The target is a bacterial short-chain dehydrogenase/reductase (SDR).

Target sequence: MLPRFHQKVAIVTGASSGIGRATAISLAREGARLTICADRNVQGLEETRQMISELNAECLAIQVDVRNQAAVEACVQQTLERYGTIDILVNNAGTAQFVPFPMMQNEEYDRVMDINLRGTFFFCRAVIPTMIKNDYGKIVNVTSIMGDIGAVGQSIYNASKGAAKLLTQGIAVDVTGKNINVNAVAPGMVVTNLTERMLAQEQTEKFFLERIPKRRIGAPEDVAPAILFLCSDEASYIHGTTLVVDGGMICTR

Starting minibinder sequence: GLKQQLEAMLEFMEELRDNNEFTPDNHFALFFLMSDSDESDYDDEALDIVDKIIEVFLEYLKQQ

Structure prediction before any mutation:
Amino acid sequence: MLPRFHQKVAIVTGASSGIGRATAISLAREGARLTICADRNVQGLEETRQMISELNAECLAIQVDVRNQAAVEACVQQTLERYGTIDILVNNAGTAQFVPFPMMQNEEYDRVMDINLRGTFFFCRAVIPTMIKNDYGKIVNVTSIMGDIGAVGQSIYNASKGAAKLLTQGIAVDVTGKNINVNAVAPGMVVTNLTERMLAQEQTEKFFLERIPKRRIGAPEDVAPAILFLCSDEASYIHGTTLVVDGGMICTR
Amino acid sequence: GLKQQLEAMLEFMEELRDNNEFTPDNHFALFFLMSDSDESDYDDEALDIVDKIIEVFLEYLKQQ
């Protein structure tokens, strides 16, 4: 019996750590050939490549700023040259908003929107012609539960993730009649190296756990299975939707 | 840059504390700021500011 993603070619952005890393490794473990991308964390991206290589899977690691149209196009072209196709795109590259709205400057607005929304648009636009030509494609855009609600100091981040959700729906409609699925995954709170600093304090951990019905902070490994399911042929009738993976957090609000 | 942005967030939270306007919603912002950030962008000075932000949050929790 062949692995679920046997010989499928996947591009995963934001793959140097976290959800993107977990997704890329899981796809590789299930038979996929990978192109992985990151902008600044070249060391983390190389670590991900090595982990995939240890699984005896093919992996191309490319430094890409998703805001750079030429870099995105080059990444897609290199993938096509190496593997001959592109079957799966996981848009996971993203950034936080660091500035509260009263102090917001155009540069921070542009940075957040250009990474979270324009970068998603660039990669989708770059791969869809191939997917149409081959009449096969799976696109999963990683959004956030913060694309569905507002939070203090997150106004542009909220907008960017909400826009990515609607972009997912719009692209899904535009590929009507093709064997292409376009969906999103919306994570809740997920442990990272940075969030561990905050969670090391017992009072802080208790505060967040009280707000999550599953009573634990999510891990990248909680999110990756949902992304993989939406990338699979078993999800062929799931189209234009957002799958929330948040331990129940958002449904209590 | 990042340090100036983190300093702006710290000042904002300190003002809320000093005005007795600190709320739980600010804690969500901190978590999502950290969870969707690239750790490689944080030098020791940036991490020191992050630790100060966490301290303001802890002061709020102790008052509950």

All structures and binding outcomes here are computed, and none has been measured in an experiment.

## Mutant 1: positions 5 and 51

What do p.Gln5Tyr in helix 1 and p.Asp51Gln in helix 3 do to the starting binder?

Result: Predicted affinity decreases sharply, and the start remains the running best. Binder Gln5 originally hydrogen-bonds to target Glu108, while Asp51 forms a salt bridge with target Arg197. Losing either could matter, but the mutant cannot be placed reliably on the target, so its contacts are unknown.

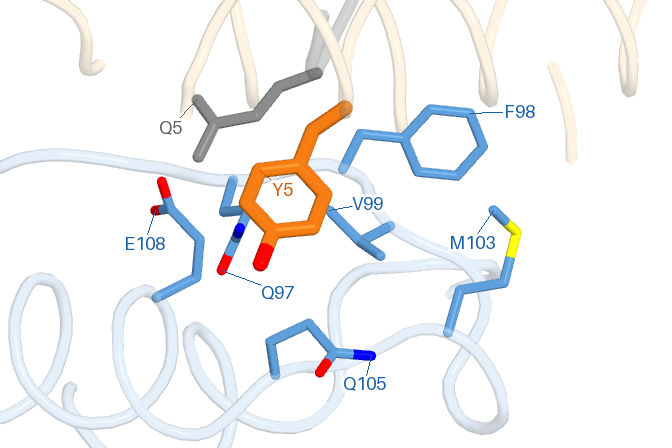
The p.Gln5Tyr substitution, with the old side chain in gray, the new in orange, and target residues including Phe98, Val99 and Glu108 in blue. Only one of the repeated predictions is pictured each time, with dashes for its possible hydrogen bonds; the text follows the consensus of the predictions, so the two can differ.

## Mutant 2: position 32

How does p.Phe32Gln, which puts an amide in place of a ring in helix 2, affect the binder?

Result: Computed binding is about the same, so the substitution is not kept. Phe32 lies against target Ile145, Met146, Gly188 and Met189, whereas glutamine touches target Gln154 and hydrogen-bonds to Tyr157. The polar contact may offset the lost packing.

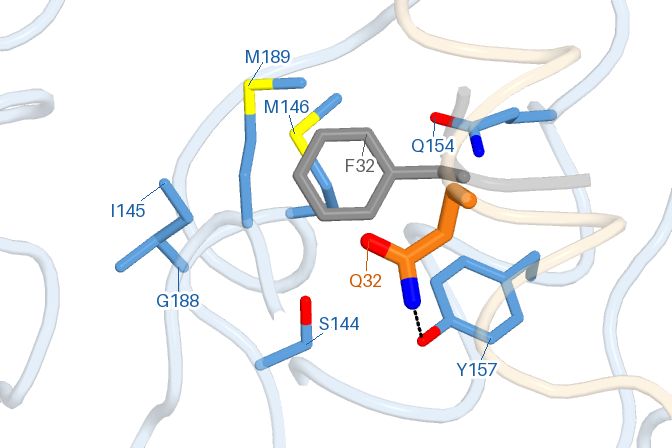
The p.Phe32Gln site with target Ile145, Met146, Gln154 and Tyr157.

## Mutant 3: position 27

What follows from p.His27Val, earlier in the same helix?

Result: The mutant comes out ahead in the prediction and becomes the running best. Both side chains meet target Phe207 and Phe208, but nonpolar valine plausibly suits these rings better than histidine. Neighboring binder Phe28 now reaches both rings too, although a few contacts elsewhere disappear.

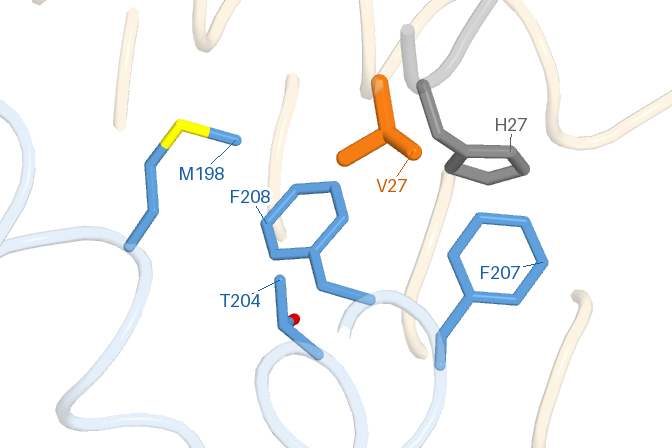
The p.His27Val substitution beside target Phe207 and Phe208.

## Mutant 4: position 33

With Val27 in place, what is the effect of p.Leu33Phe in helix 2?

Result: Predicted affinity hardly moves, and Leu33 stays. Phenylalanine keeps leucine's contacts with target Ala96 and Phe98 and adds Gln97. Binder Gln5, however, loses its hydrogen bond to the backbone of target Phe98, which may cancel any benefit.

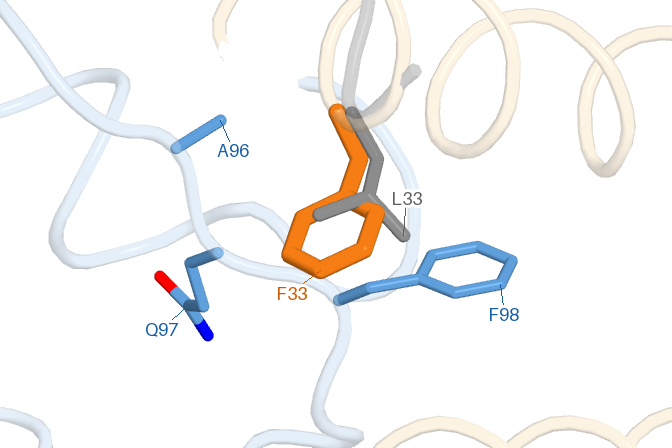
Target Ala96, Gln97 and Phe98 around p.Leu33Phe.

## Mutant 5: position 35

What happens when p.Ser35Gln lengthens a polar side chain in helix 2?

Result: Computed binding goes up, and Gln35 joins the running best. Serine hydrogen-bonds to the backbone of target Val190. Glutamine keeps that bond, rests against Val190 and also bonds to the backbone of target Gly188. Its longer reach probably lets it satisfy more of this loop's polar groups.

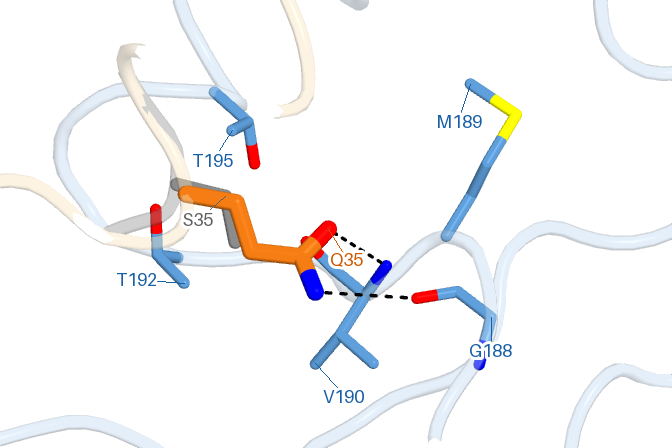
The p.Ser35Gln substitution near target Gly188, Met189 and Val190.

## Mutant 6: positions 29 and 57

How does the binder fare with p.Ala29Val in helix 2 and p.Phe57Gln in helix 3?

Result: Predicted affinity increases, and both are carried forward. Like alanine, Val29 touches target Phe98 and bonds through its own backbone to target Gln154. Gln57 gives up the ring's contacts with target Thr204 and Phe207 and only grazes Met198, while binder Leu61 picks up Thr204. Valine may fill its space better, but neither substitution can be credited separately.

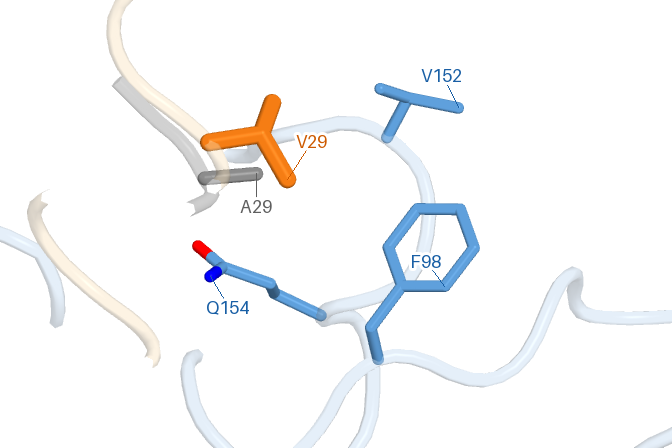
The p.Ala29Val site with target Phe98, Val152 and Gln154.

## Mutant 7: positions 29 and 31

What comes of pairing p.Val29Tyr with p.Phe31Ser in helix 2?

Result: This pair comes out far behind in the prediction and is dropped. Binder Phe31 fills a largely hydrophobic pocket of target Met189, Val190, Thr195, Met198, Leu199 and Phe208, and serine no longer reaches Val190, Thr195 or Leu199. Tyr29 leaves target Phe98 for Pro100, Val152, Gly153 and Gln154, losing the backbone hydrogen bond. An underfilled pocket, a bulky tyrosine or both could be responsible.

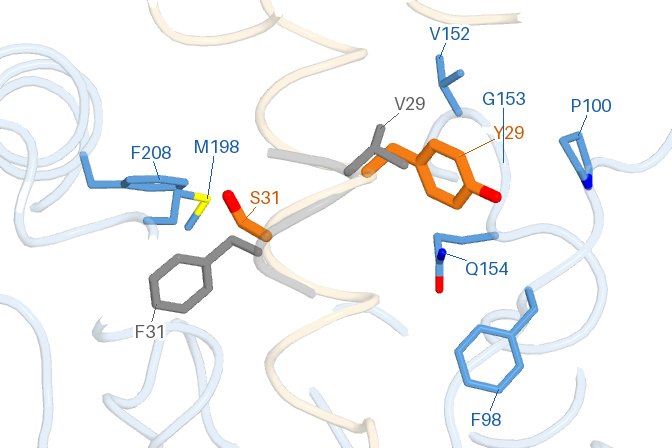
The p.Val29Tyr and p.Phe31Ser substitutions with target Phe98, Val152, Met198 and Phe208.

## Mutant 8: positions 33 and 34

What if p.Leu33Phe is combined with its helix 2 neighbor p.Met34Leu?

Result: Computed binding goes up, and the running best takes both. Phe33 adds target Phe98 to the contacts with Ala96 and Gln97. Leu34 meets target Leu194, Thr195 and Met198 just as methionine does, perhaps fitting with less loss of flexibility. The neutral outcome of mutant 4 points toward Leu34, but the binder has changed since then, so the credit is uncertain.

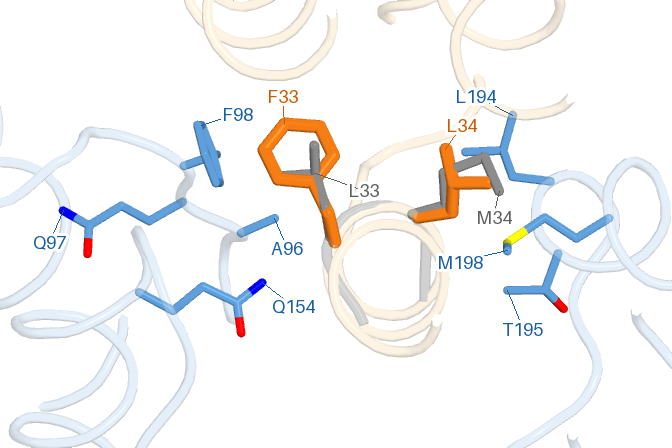
The p.Leu33Phe and p.Met34Leu pair with target Phe98, Leu194, Thr195 and Met198.

## Mutant 9: position 36

How does the binder respond when p.Asp36Met removes a charge from helix 2?

Result: Predicted affinity holds about steady, and Asp36 is retained. Both residues touch target Ala96 and Tyr157. Methionine loses the hydrogen bond to Tyr157 and gains contact with target Gly94, apparently an even trade.

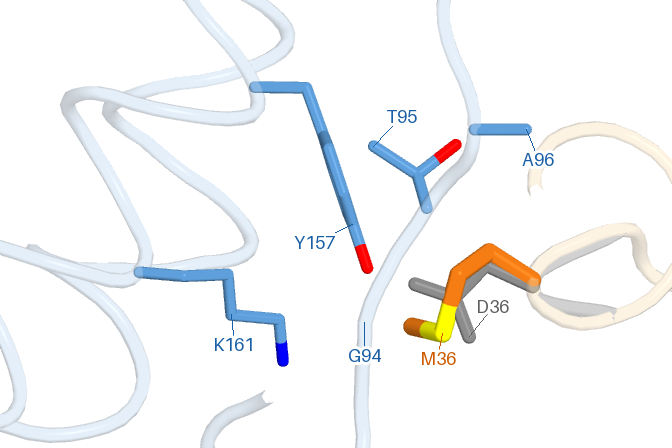
Target Gly94, Ala96, Tyr157 and Lys161 around p.Asp36Met.

## Mutant 10: position 40

What does p.Ser40Gln do in the binder loop after helix 2?

Result: The mutant comes out level in the prediction and is set aside. Glutamine keeps serine's contact with target Asn41 and adds a hydrogen bond to the backbone of target Arg40. A bond between loops may gain little if it competes with water or restricts their motion.

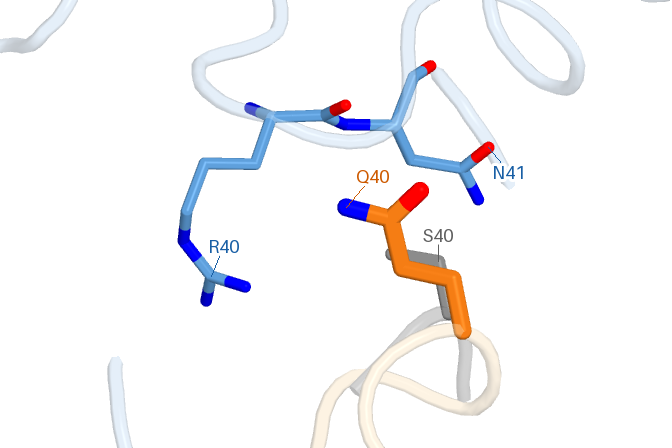
The p.Ser40Gln substitution beside target Arg40 and Asn41.

## Mutant 11: position 12

What is the effect of p.Phe12Leu in helix 1?

Result: Computed binding is essentially unchanged, so Phe12 stays. Leucine touches the same target residues, Phe98 and Val152, suggesting that a smaller hydrophobic side chain is enough here.

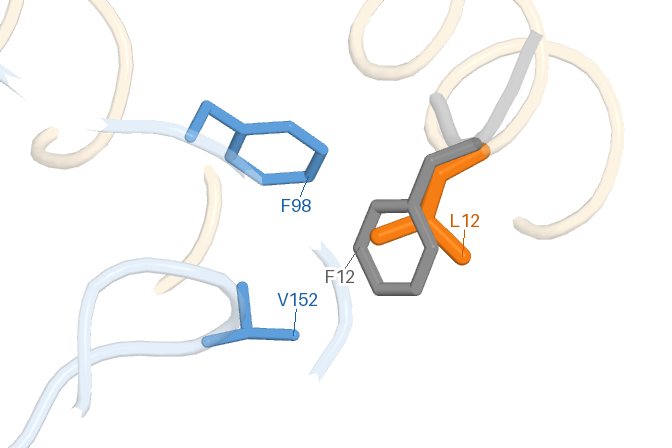
The p.Phe12Leu site with target Phe98 and Val152.

## Mutant 12: positions 28 and 32

What happens when p.Phe28Tyr and p.Phe32Thr bring hydroxyl groups into helix 2?

Result: There is little change in predicted affinity, and neither is kept. Tyr28 retains target Phe207, Phe208 and Met249 but loses Met189 and Arg211. Thr32 loses target Ile145 and Gly188 while gaining a hydrogen bond to Gln154. As in mutant 2, a polar contact may make up for reduced packing.

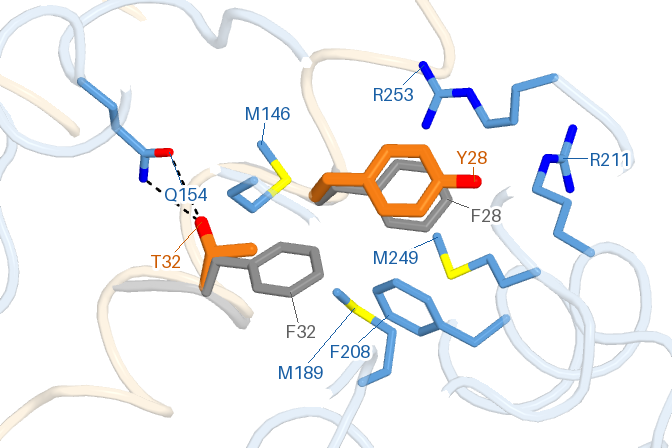
The p.Phe28Tyr and p.Phe32Thr pair with target Met146, Gln154, Phe208 and Met249.

## Mutant 13: positions 5 and 28

How does p.Phe28Tyr fare alongside p.Gln5Met in helix 1?

Result: The pair roughly ties with the running best in the prediction and is not adopted. This time Tyr28 preserves all of phenylalanine's contacts. Met5 gives up the hydrogen bonds to target Glu108 and the Phe98 backbone, but still lies against Phe98 and Val99 and adds Gln97. Those bonds therefore seem replaceable.

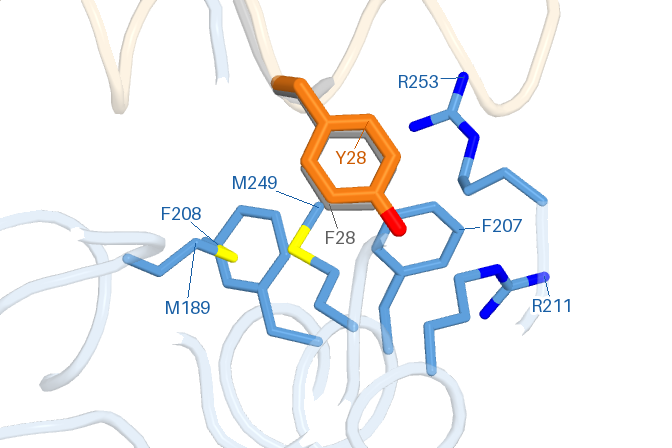
The p.Phe28Tyr substitution among target Phe207, Phe208, Arg211 and Met249.

## Mutant 14: position 27

What does the longer side chain of p.Val27Met do in helix 2?

Result: Computed binding stays about where it is, and Val27 remains. Methionine contacts target Phe207 and Phe208, as valine does. Together with mutant 3, this suggests that nonpolar character matters more here than length.

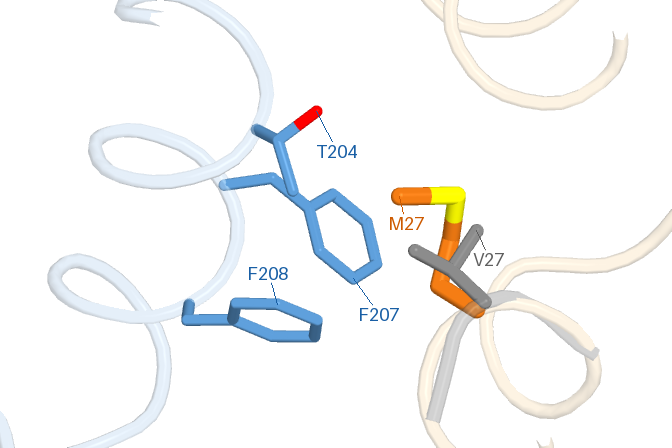
Target Thr204, Phe207 and Phe208 around p.Val27Met.

## Mutant 15: positions 51 and 58

What follows from p.Asp51Lys and p.Leu58Phe, both in helix 3?

Result: Computed binding goes down steeply, and both are discarded. Lys51 loses aspartate's salt bridge to target Arg197 and finds no stable partner. Phe58 keeps leucine's contact with target Gln201 and adds Gln203, while helices 1 and 2 lose some contacts. Placing a positive charge near arginine is a likely cause, though the added ring cannot be ruled out.

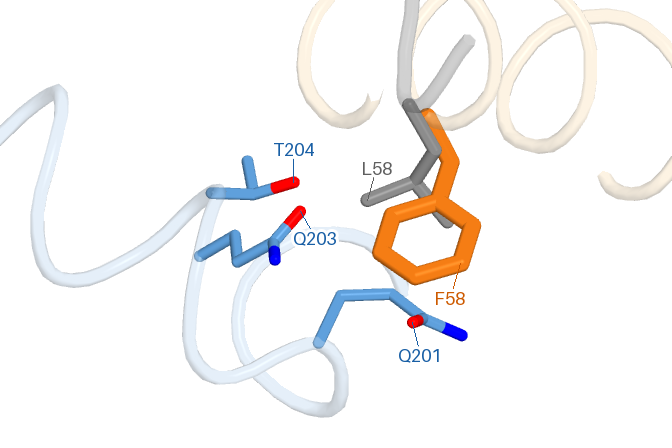
The p.Leu58Phe site with target Gln201, Gln203 and Thr204.

## Mutant 16: positions 31 and 57

What if p.Phe31Ala takes a ring from helix 2 while p.Gln57Phe returns one to helix 3?

Result: Predicted affinity decreases, leaving the running best as it is. Like serine in mutant 7, Ala31 falls short of target Val190, Thr195 and Leu199. Phe57 rests on target Met198, which glutamine only brushes. A cavity at position 31 would fit both mutants, but the change at 57 may also contribute.

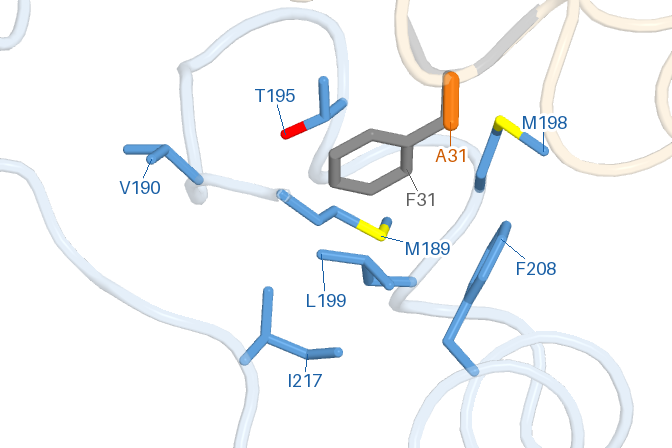
The p.Phe31Ala substitution amid target Met189, Val190, Thr195, Leu199 and Phe208.

## Mutant 17: position 34

How does p.Leu34Gln, a polar replacement of similar size in helix 2, affect the binder?

Result: It comes out far behind in the prediction, so Leu34 stays. Glutamine keeps target Thr195 and gains Met189 but loses Leu194 and Met198, and binder helix 1 loses several contacts with target Phe98. An amide probably suits this hydrophobic patch poorly enough to shift the whole binder.

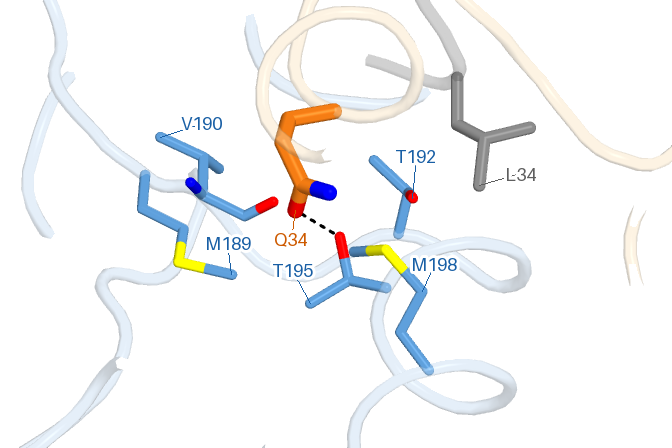
The p.Leu34Gln site, with the old binder overlaid on the new pose, near target Met189, Thr195 and Met198.

## What the predictions favor

The best design overall is mutant 8, which carries p.His27Val, p.Ala29Val, p.Leu33Phe, p.Met34Leu, p.Ser35Gln and p.Phe57Gln. It comes out far ahead of the start in the prediction, with a confidently modeled interface.

Final sequence: GLKQQLEAMLEFMEELRDNNEFTPDNVFVLFFFLQDSDESDYDDEALDIVDKIIEVQLEYLKQQ

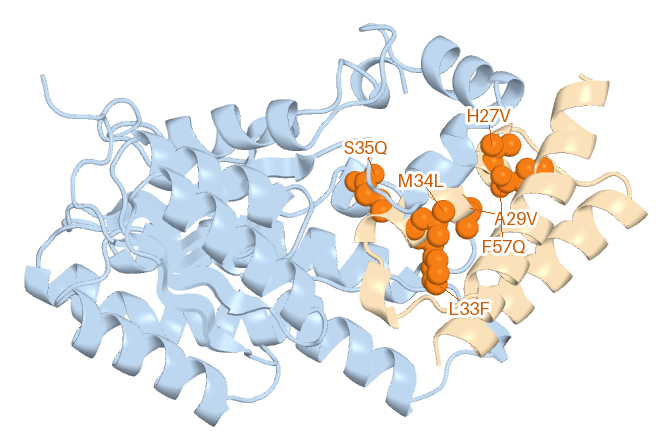
The final complex, with the target in pale blue, the binder in pale orange and side chains that differ from the start as orange spheres.

The predictions favor a largely hydrophobic binder helix 2 at the center of the interface. Valine or methionine at 27 suits target Phe207 and Phe208, a large ring at 31 appears to suit the pocket lined by Val190 and Leu199, and leucine at 34 covers target Leu194 and Met198. Binder position 35 benefits from a glutamine long enough to bond with the target backbone at Gly188 and Val190.

On the flanks, the favored design sets Val29, Phe33 and helix 1 against target Phe98 and pairs an acidic residue at 51 with target Arg197. Binder positions 12, 28, 32, 36 and 40 tolerate the replacements tried, without predicted gain.

The clearest thing to avoid is a polar side chain such as glutamine at 34. Small residues at 31 and loss of the acid at 51 also look unfavorable, though that evidence comes only from paired substitutions, which leave Tyr5, Tyr29, Phe57 and Phe58 in the binder under suspicion too.